# Mutating an antibody against a streptococcal DUF4440 protein

The target was a DUF4440 domain-containing protein from Streptococcus: MVEVVQKLSEKILAAIQTGNLQTVDSLISNNAVFVHMGVCLDKKGEFEAIEKGLIAVQKIDIAEEKTILSGATTIILRKLQLTAVVQGNEVTNPFVVAETYTKDNAGNWLLMSTTYTRIAIDYDDYHIS

The starting Fv, with its heavy chain (HC) and light chain (LC) each numbered sequentially, was: VH: QVQLVQSGAEVKKPGSSVKVSCKASGGTSSNYLYHWVRQAPGQGLEYLGYIITRNGVTNYNEKFKGRVTITADKSTSTAYMELSSLRSEDTAVYYCARREIGGKKESILYWGQGTMVTVSS VL: DVVMTQSPLSLPVTLGQPASISCRSSQSLVNDDGDTYLYWFQQRPGQSPRRLIYKVSNRDSGVPDRFSGSGSGTDFTLKISRVEAEDVGVYYCMQSVEMPYTFGQGTKLEIK

Structure prediction before any mutation:
């Protein structure tokens, strides 16, 4: 059960790093929302940002991961360093990333939201508990 | 230890196209950023655009309005810059530069030797 | 486009003496991430450009410590504490806060 959602998440992360989300379109709810440090995008906006290279994610270094299953909801929390190229400038940010998956009526898990929250304290001192 | 070798000088007629290559030797990364810059004789530097090799993302100087195309071939470690509809004002030395993405903090920027492109009628 | 203005454009310097090059941008070079995207390049006669300084004040690997960068916002300075013969060339500032990246006009440093 948890492993199914974790594998879906890995596919989505890999697609983000290629800049092409079309291969994972069916894994993402049409109602999904994406929050980037207070900037909110719907599915269309997220796909455009990634595909046009506005946020060209290059590397995701996961330090910690916690998966929470509750009924038809699965949340994956990750402490990670995200390296992206924005306007040709390489930027690495420490995040806690929360992914929320919901199970649809057919029993399929779909990504419903992803929230990127920048870690404000020293990265080495922060831990998902 | 990293070297970028560019293709040789070219003389072109107005309205034609040129494709400059930039072959890298050395380096162990799977992901690079290639920049293209040009310099007209006796003039300063002008930025053309970049490509990220992992995912093929490009970004171009709008001034060239669809005349510039930057590509890369990971299997040969070679980047290309193609400039179409050449004009006499495109006469310049064209440089490539490459840096690693996702490596150590602020990777070294390596430069090719430059490729002279002369556009004359 | 962000306009980058260098001063002076020609800089004759006595060997062993300090040199200072000014660069001013038409808008702030501070990005949303808090970094300032100002760079300095050196081009020796007949050679490709070489990056000296990234993000205002950080020397690239292999750049002598006689080179230093400073400034903030829209005003930046490259300093050479003691000019050597090998420093002859043209110096460019550049911004990467937005596309297209733009360079200053260049400052030609010569030994007088």
């Amino acid at each position: 059960m948890v492993e199914v959602v974790q594998k879906l998440s890995e596919k989505i992360l890999a697609a983000i790093q290629t800049g092409n989300l079309q291969t994972v379109d069916s894994l993402i709810s049409n109602n999904a929302v994406f929050v980037h440090m207070g900037v909110c995008l719907d599915k269309k906006g997220e796909f455009e940002a990634i595909e046009k290279g506005l946020i060209a994610v290059q590397k995701i270094d996961i330090a910690e991961e916690k998966t929470i299953l509750s009924g038809a909801t699965t949340i994956i929390l990750r402490k990670l360093q995200l390296t992206a190229v924005v306007q040709g400038n390489e930027v690495t940010n420490p995040f806690v990333v929360a992914e929320t998956y919901t199970k649809d009526n057919a029993g399929n898990w779909l990504l419903m939201s992803t929230t990127y929250t920048r870690i404000a304290i020293d990265y080495d001192d922060y831990h998902i508990s | 230890q990293v070297q970028l070798v560019q293709s040789g000088a070219e003389v072109k007629k107005p309205g034609s196209s040129v494709k400059v290559s930039c072959k890298a030797s050395g380096g162990t990364s799977s992901n690079y950023l290639y920049h293209w810059v040009r310099q007209a004789p006796g003039q300063g530097l002008e930025y053309l655009g970049y490509i990220i090799t992992r995912n093929g993302v490009t970004n171009y100087n709008e001034k060239f309005k669809g005349r510039v195309t930057i590509t890369a071939d990971k299997s040969t470690s070679t980047a290309y810059m193609e400039l179409s509809s050449l004009r006499s004002e495109d006469t310049a030395v064209y440089y490539c530069a490459r840096r690693e993405i996702g490596g150590k903090k602020e990777s070294i920027l390596y430069w090719g030797q430059g490729t002279m492109v002369t556009v004359s009628s | 486009d962000v306009v980058m203005t260098q001063s002076p454009l020609s800089l004759p310097v006595t060997l062993g003496q300090p040199a200072s090059i000014s660069c001013r941008s038409s808008q702030s070079l501070v990005n949303d991430d808090g970094d300032t995207y100002l760079y300095w390049f050196q081009q020796r006669p007949g050679q490709s450009p070489r990056r000296l300084i990234y993000k205002v004040s950080n020397r690239d690997s292999g750049v002598p410590d006689r080179f230093s960068g400073s400034g903030s916002g829209t005003d930046f300075t490259l300093k050479i504490s003691r000019v050597e013969a090998e420093d002859v060339g043209v110096y460019y500032c550049m911004q990467s806060v937005e596309m297209p990246y733009t360079f200053g006009q260049g400052t030609k440093l010569e030994i007088k």

All structures were computer models, and all effects on binding were predicted from them rather than measured.

## 1. HC N59D/LC Y39H

HC N59D/LC Y39H was expected to leave affinity essentially unchanged. HC N59 in CDR-H2 had grazed target Q87, and LC Y39 in CDR-L1 had grazed target N89. Neither replacement kept a consistent contact, suggesting that these marginal interactions contributed little. The starting design remained the running best.

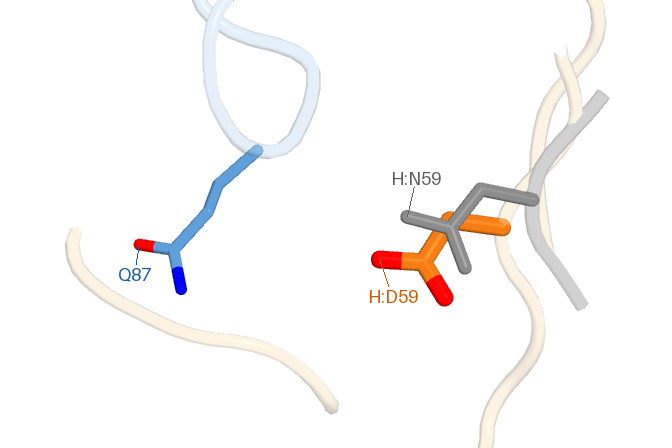
HC N59D beside target Q87, with the old side chain in gray, the new one in orange and the target in blue. Dashes in these pictures mark polar contacts in a single prediction; the text counts only contacts that most of the models share.

## 2. HC N55D/LC Y37G

HC N55D/LC Y37G was expected to reduce affinity and was dropped. In CDR-H2, HC N55D exchanged packing against target T18 for a hydrogen bond to target Q58. In CDR-L1, glycine removed the LC Y37 ring that had rested against target N89, while LC D33 gained packing with target V91. Losing the ring was a plausible cost, although the paired mutations could not be judged separately.

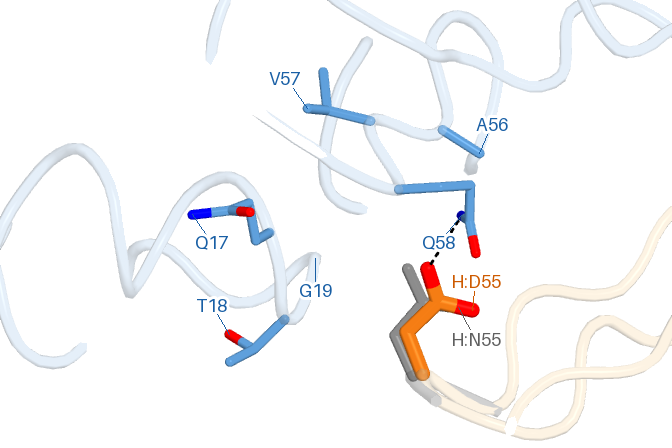
HC N55D with target Q17, T18, G19 and Q58.

## 3. LC D32Y

LC D32Y was expected to enhance affinity, and this variant became the running best. Neither aspartate nor tyrosine at this CDR-L1 position made a persistent contact with the target. The mutation replaced a negative charge with a neutral aromatic ring, but the contacts did not explain the gain.

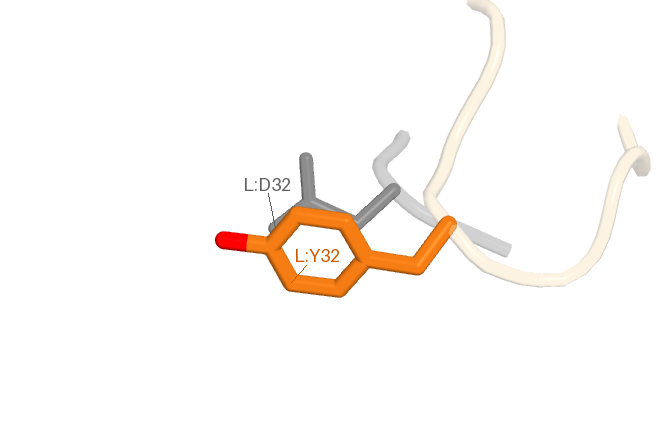
LC D32Y, with no target residue near enough to be drawn.

## 4. HC E100D/G103T

With HC E100D/G103T, predicted affinity held steady, and neither mutation was kept. Both lay in CDR-H3. The shorter HC D100 brushed target E90 just as glutamate had, while threonine lost the faint contact between HC G103 and that same residue. Both changes appeared tolerable together.

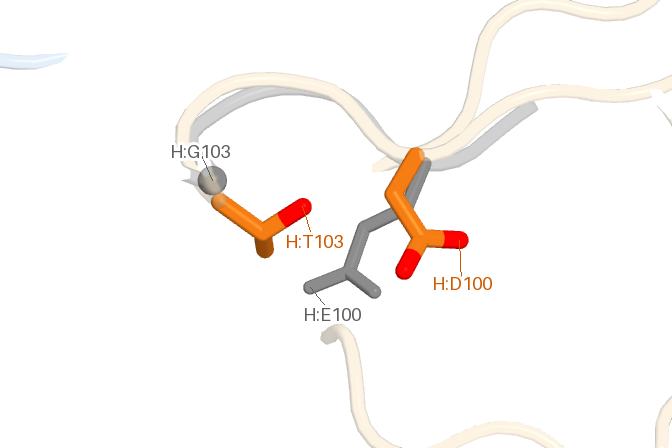
HC E100D/G103T, with no target residue close enough to appear.

## 5. LC D33N

No appreciable change in affinity was expected from LC D33N, so the running best stood. Aspartate and asparagine both skimmed target V91 from CDR-L1. Because they are similar in shape, the result suggested that the negative charge mattered little here.

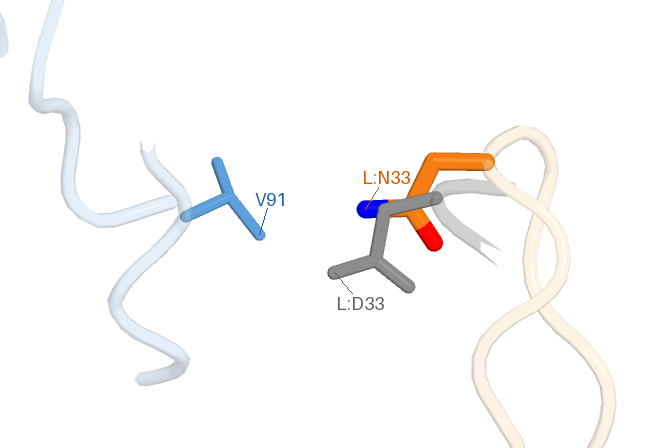
LC D33N beside target V91.

## 6. HC V57N/LC S96L

HC V57N/LC S96L was expected to reduce affinity sharply and was discarded. HC V57 in CDR-H2 had lain against target G53, while LC S96 in CDR-L3 had hydrogen-bonded to target N89 through both backbone and side chain. The variant could not be placed reliably on the target, leaving its contacts unknown. Making the valine site polar, or replacing a small hydroxyl with a bulky hydrocarbon, could each have been harmful.

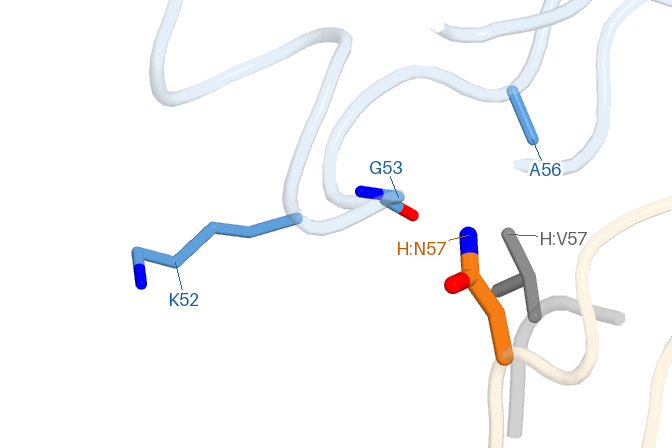
HC V57N with target K52, G53 and A56.

## 7. LC Y37F/Y101R

LC Y37F/Y101R left predicted affinity about level and was not retained. LC F37 preserved the packing against target N89, suggesting that the tyrosine hydroxyl was dispensable. In CDR-L3, LC Y101R traded a hydrogen bond to the target Q87 backbone for bonds to target N89 and the G88 backbone.

Elsewhere, LC Y32 gained a hydrogen bond to target N93 and LC M99 settled against target Q87, while HC L33 lost contact with target G88. These changes may have offset one another.

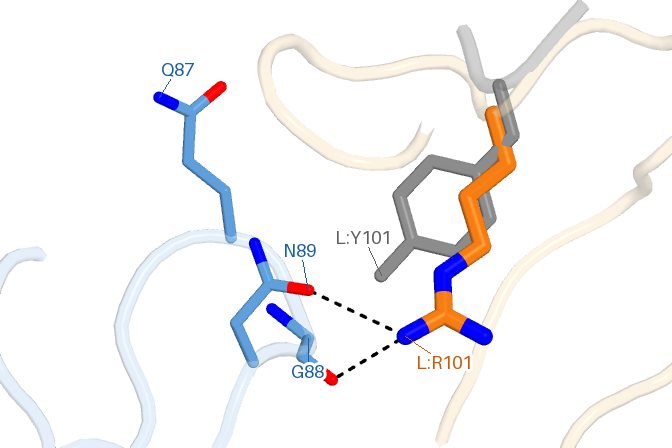
LC Y101R with target Q87, G88 and N89.

## 8. HC N31T/R54L

Reduced affinity was expected for HC N31T/R54L, which was set aside. HC N31 in CDR-H1 had hydrogen-bonded to target Q58, but threonine made only glancing contact. In CDR-H2, leucine kept the packing of HC R54 against target Q58 but could not reproduce its hydrogen bond to that residue's backbone. Poorer polar pairing around this glutamine was a likely cause, with each mutation's share unresolved.

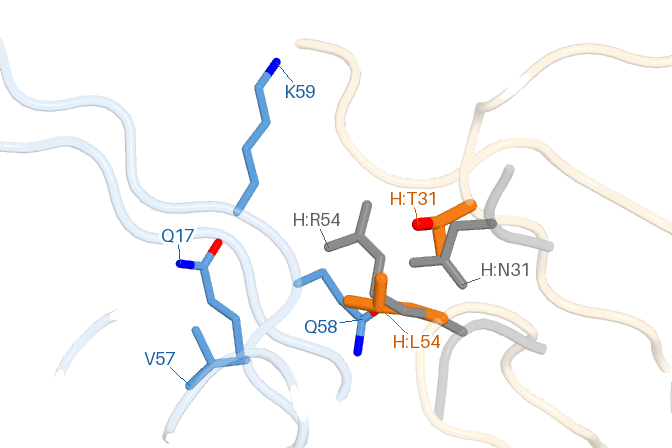
HC N31T/R54L with target Q17, V57, Q58 and K59.

## 9. LC E98M

LC E98M was expected to have little effect on affinity. The CDR-L3 glutamate had only just reached target Q87, and methionine found no regular partner. This position seemed peripheral, and the running best kept its glutamate.

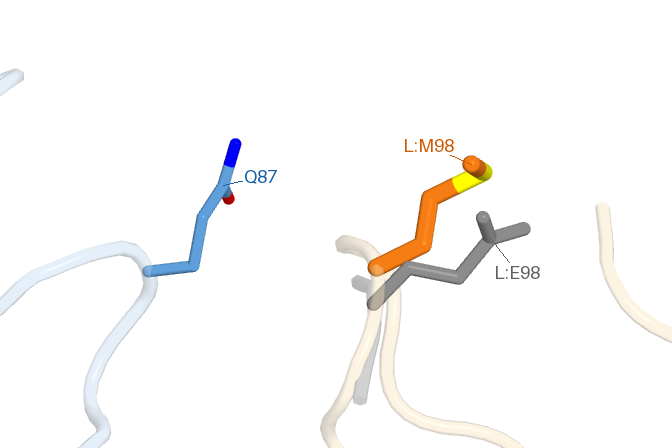
LC E98M beside target Q87.

## 10. HC V57F/G102H

Enhanced affinity was expected from HC V57F/G102H, and both mutations joined LC D32Y in the running best. Where valine had met only target G53, the broad ring of HC F57 spread across target G19, E51, K52, G53 and A56. Glycine and alanine can leave room for a flat ring to approach the backbone closely. Nearby, HC N55 gained hydrogen bonds to target Q58 and the backbones of target Q17 and T18.

In CDR-H3, HC H102 kept the hydrogen bond from its backbone to target E90 and added one to target K59. Either mutation, or both, could have supplied the gain.

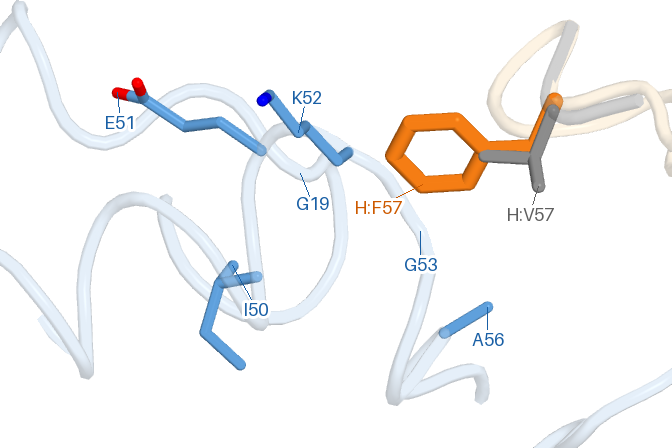
HC V57F with target G19, E51, K52, G53 and A56.

## 11. HC I52L

Predicted affinity scarcely moved with HC I52L, and isoleucine stayed. In CDR-H2, leucine maintained the hydrophobic contact with target V85 and also reached target Q58, while HC R54 lost its hydrogen bond to the target Q58 backbone. The changes may have balanced, or both may have been minor.

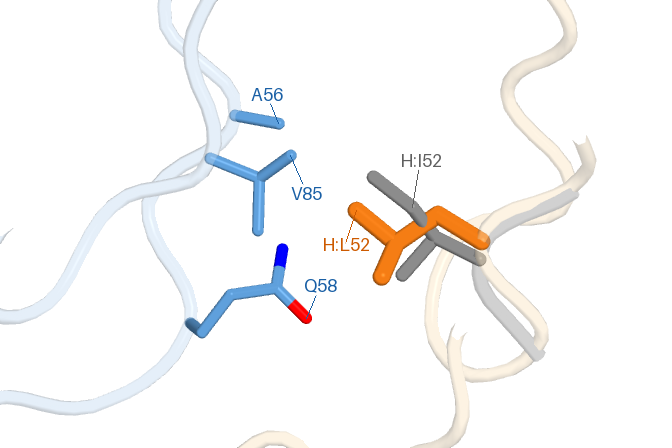
HC I52L with target A56, Q58 and V85.

## 12. HC I101H/LC D33Y

HC I101H/LC D33Y was expected to reduce affinity greatly and was rejected. HC I101 in CDR-H3 had nestled against target Q58, V85 and E90. Histidine exchanged the target V85 contact for T83 and added a hydrogen bond to target E90. LC Y33 lay against target H36, M37 and V39, whereas aspartate had merely grazed target V91.

The antibody also shifted on the target. HC N31 rearranged its bonding with target Q58, and HC Y50 lost both its packing against target Q87 and its hydrogen bond to the target G88 backbone. The new contacts apparently failed to compensate for those disrupted, though either mutation might have driven the shift.

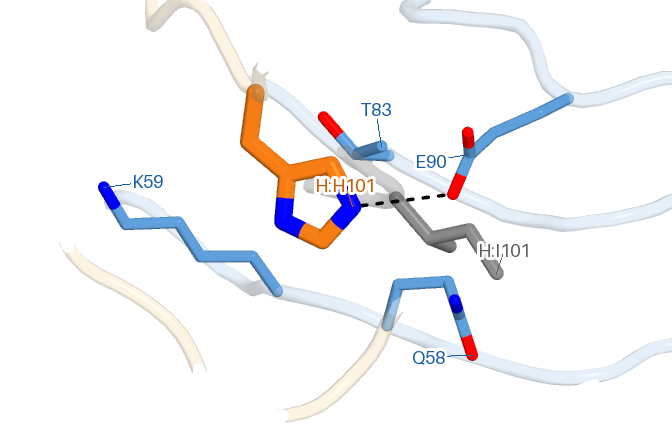
HC I101H with target Q58, K59, T83 and E90, the previous binder superimposed on the new pose.

## 13. LC S96Q

On its own, LC S96Q was expected to reduce affinity, so serine was retained. Glutamine still hydrogen-bonded to target N89 through backbone and side chain, but LC Y101 lost its bond to the target G88 backbone. Together with the earlier leucine variant, this suggested that a larger side chain fitted poorly here even when it was polar.

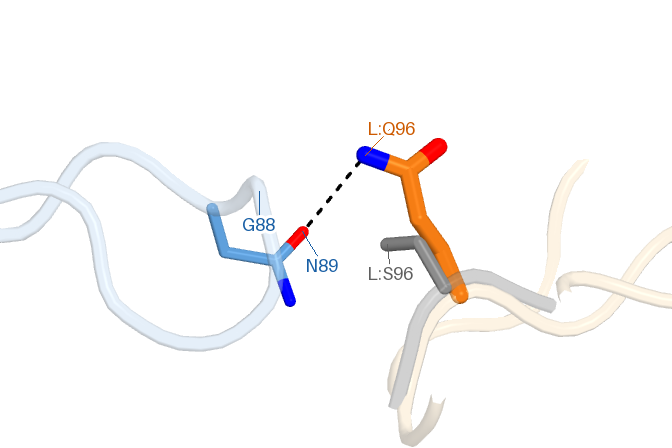
LC S96Q with target G88 and N89.

## 14. LC N31R/Y37H

For LC N31R/Y37H, a large reduction in affinity was expected, and the running best stood. In CDR-L1, LC R31 reached target Q87, where asparagine had lacked a stable contact. LC H37 stayed against target N89 and added a hydrogen bond to it. Across the interface, however, HC R54 and HC N55 lost their bonds to the backbones of target Q58 and T18, respectively. These losses may have contributed, but did not readily explain so large a drop.

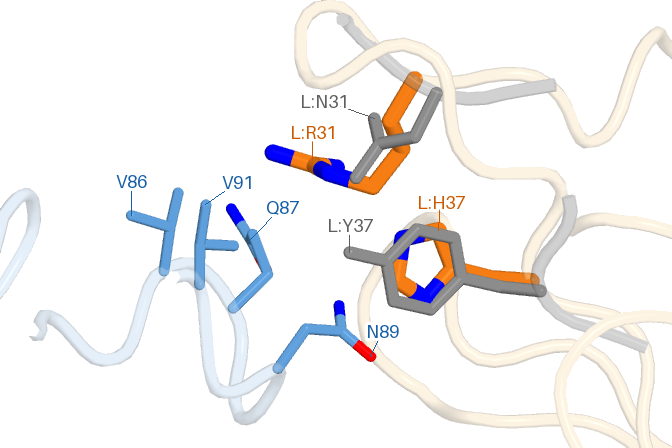
LC N31R/Y37H with target V86, Q87, N89 and V91.

## 15. LC Y37I/K55N

LC Y37I/K55N was expected to reduce affinity and was not carried forward. Isoleucine only brushed target N89, against which tyrosine had packed, and neither residue at LC position 55 in CDR-L2 engaged the target consistently. LC Y32 gained contact with target V86, but HC N55 and LC Y101 lost hydrogen bonds to the backbones of target T18 and G88, respectively. A branched side chain may have been a poor substitute for the flat ring, although LC K55N could also have mattered.

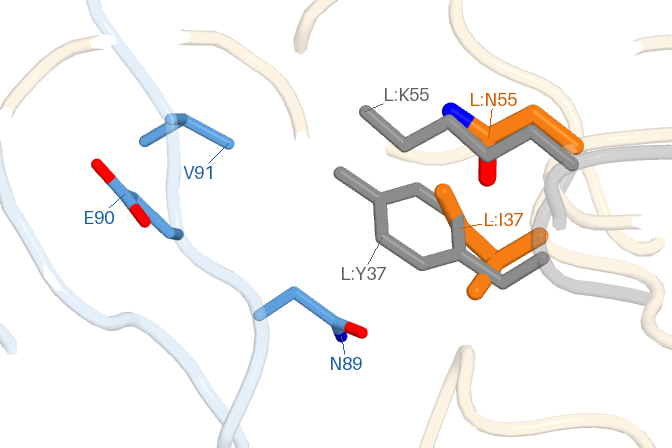
LC Y37I/K55N with target N89, E90 and V91.

## 16. LC D33G/Y101H

LC D33G/Y101H was expected to enhance affinity and entered the running best. Glycine gave up the faint contact between LC D33 and target V91. LC H101 kept the hydrogen bond to the target Q87 backbone and rested against target G88 instead of bonding to it. The smaller ring may have suited this target loop, or glycine may have relaxed CDR-L1; neither mutation was tested alone.

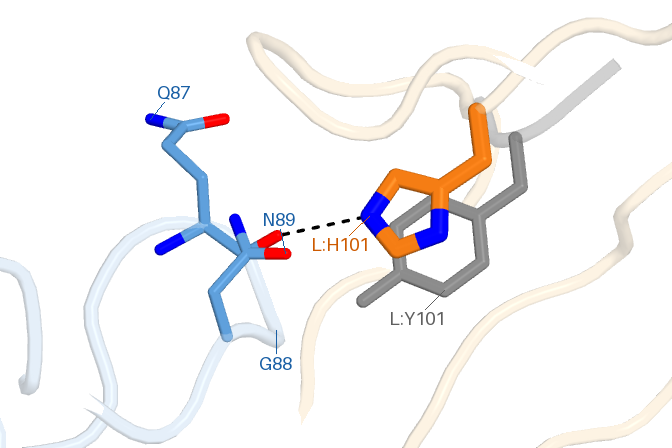
LC Y101H with target Q87, G88 and N89.

## The final design and the target's preferences

The best design overall carried HC V57F/G102H and LC D32Y/D33G/Y101H, which together were expected to enhance affinity greatly over the start.

Its sequence was: VH: QVQLVQSGAEVKKPGSSVKVSCKASGGTSSNYLYHWVRQAPGQGLEYLGYIITRNGFTNYNEKFKGRVTITADKSTSTAYMELSSLRSEDTAVYYCARREIHGKKESILYWGQGTMVTVSS VL: DVVMTQSPLSLPVTLGQPASISCRSSQSLVNYGGDTYLYWFQQRPGQSPRRLIYKVSNRDSGVPDRFSGSGSGTDFTLKISRVEAEDVGVYYCMQSVEMPHTFGQGTKLEIK

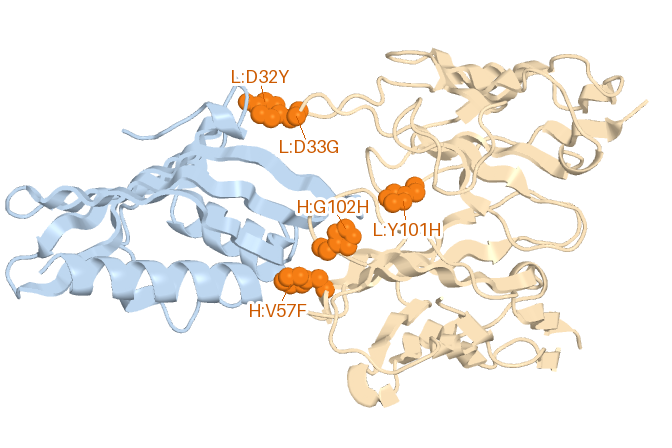
The final complex, with the target in pale blue, the binder in pale orange and side chains that differ from the start as orange spheres.

The predictions favored a binder that gripped the target's Q87–E90 stretch with both chains. HC Y50 and LC H101 offered hydrogen-bonding rings to target Q87 and G88, while the positive HC R99 formed a salt bridge with target E90, supported by CDR-H3 backbone bonds. Target N89 appeared best served by a small serine at LC 96 and tyrosine or phenylalanine at LC 37.

Around target Q58 and V85, the favored designs combined polar side chains at HC 31, 54 and 55 with aliphatic ones at HC 52 and 101. Phenylalanine at HC 57 covered the patch around target G53, although its benefit was seen only alongside HC H102. Tyrosine at LC 32 helped for reasons the contacts did not reveal.

The predictions argued against enlarging LC S96. With less certainty, because the mutations came in pairs, they also disfavored glycine, isoleucine or histidine at LC 37, polar replacements at HC 57 or 101, bulky ones at LC 31 or 33, and stripping hydrogen-bonding groups from HC 31 and 54 together. Added contacts did not reliably raise predicted affinity when established ones were lost elsewhere.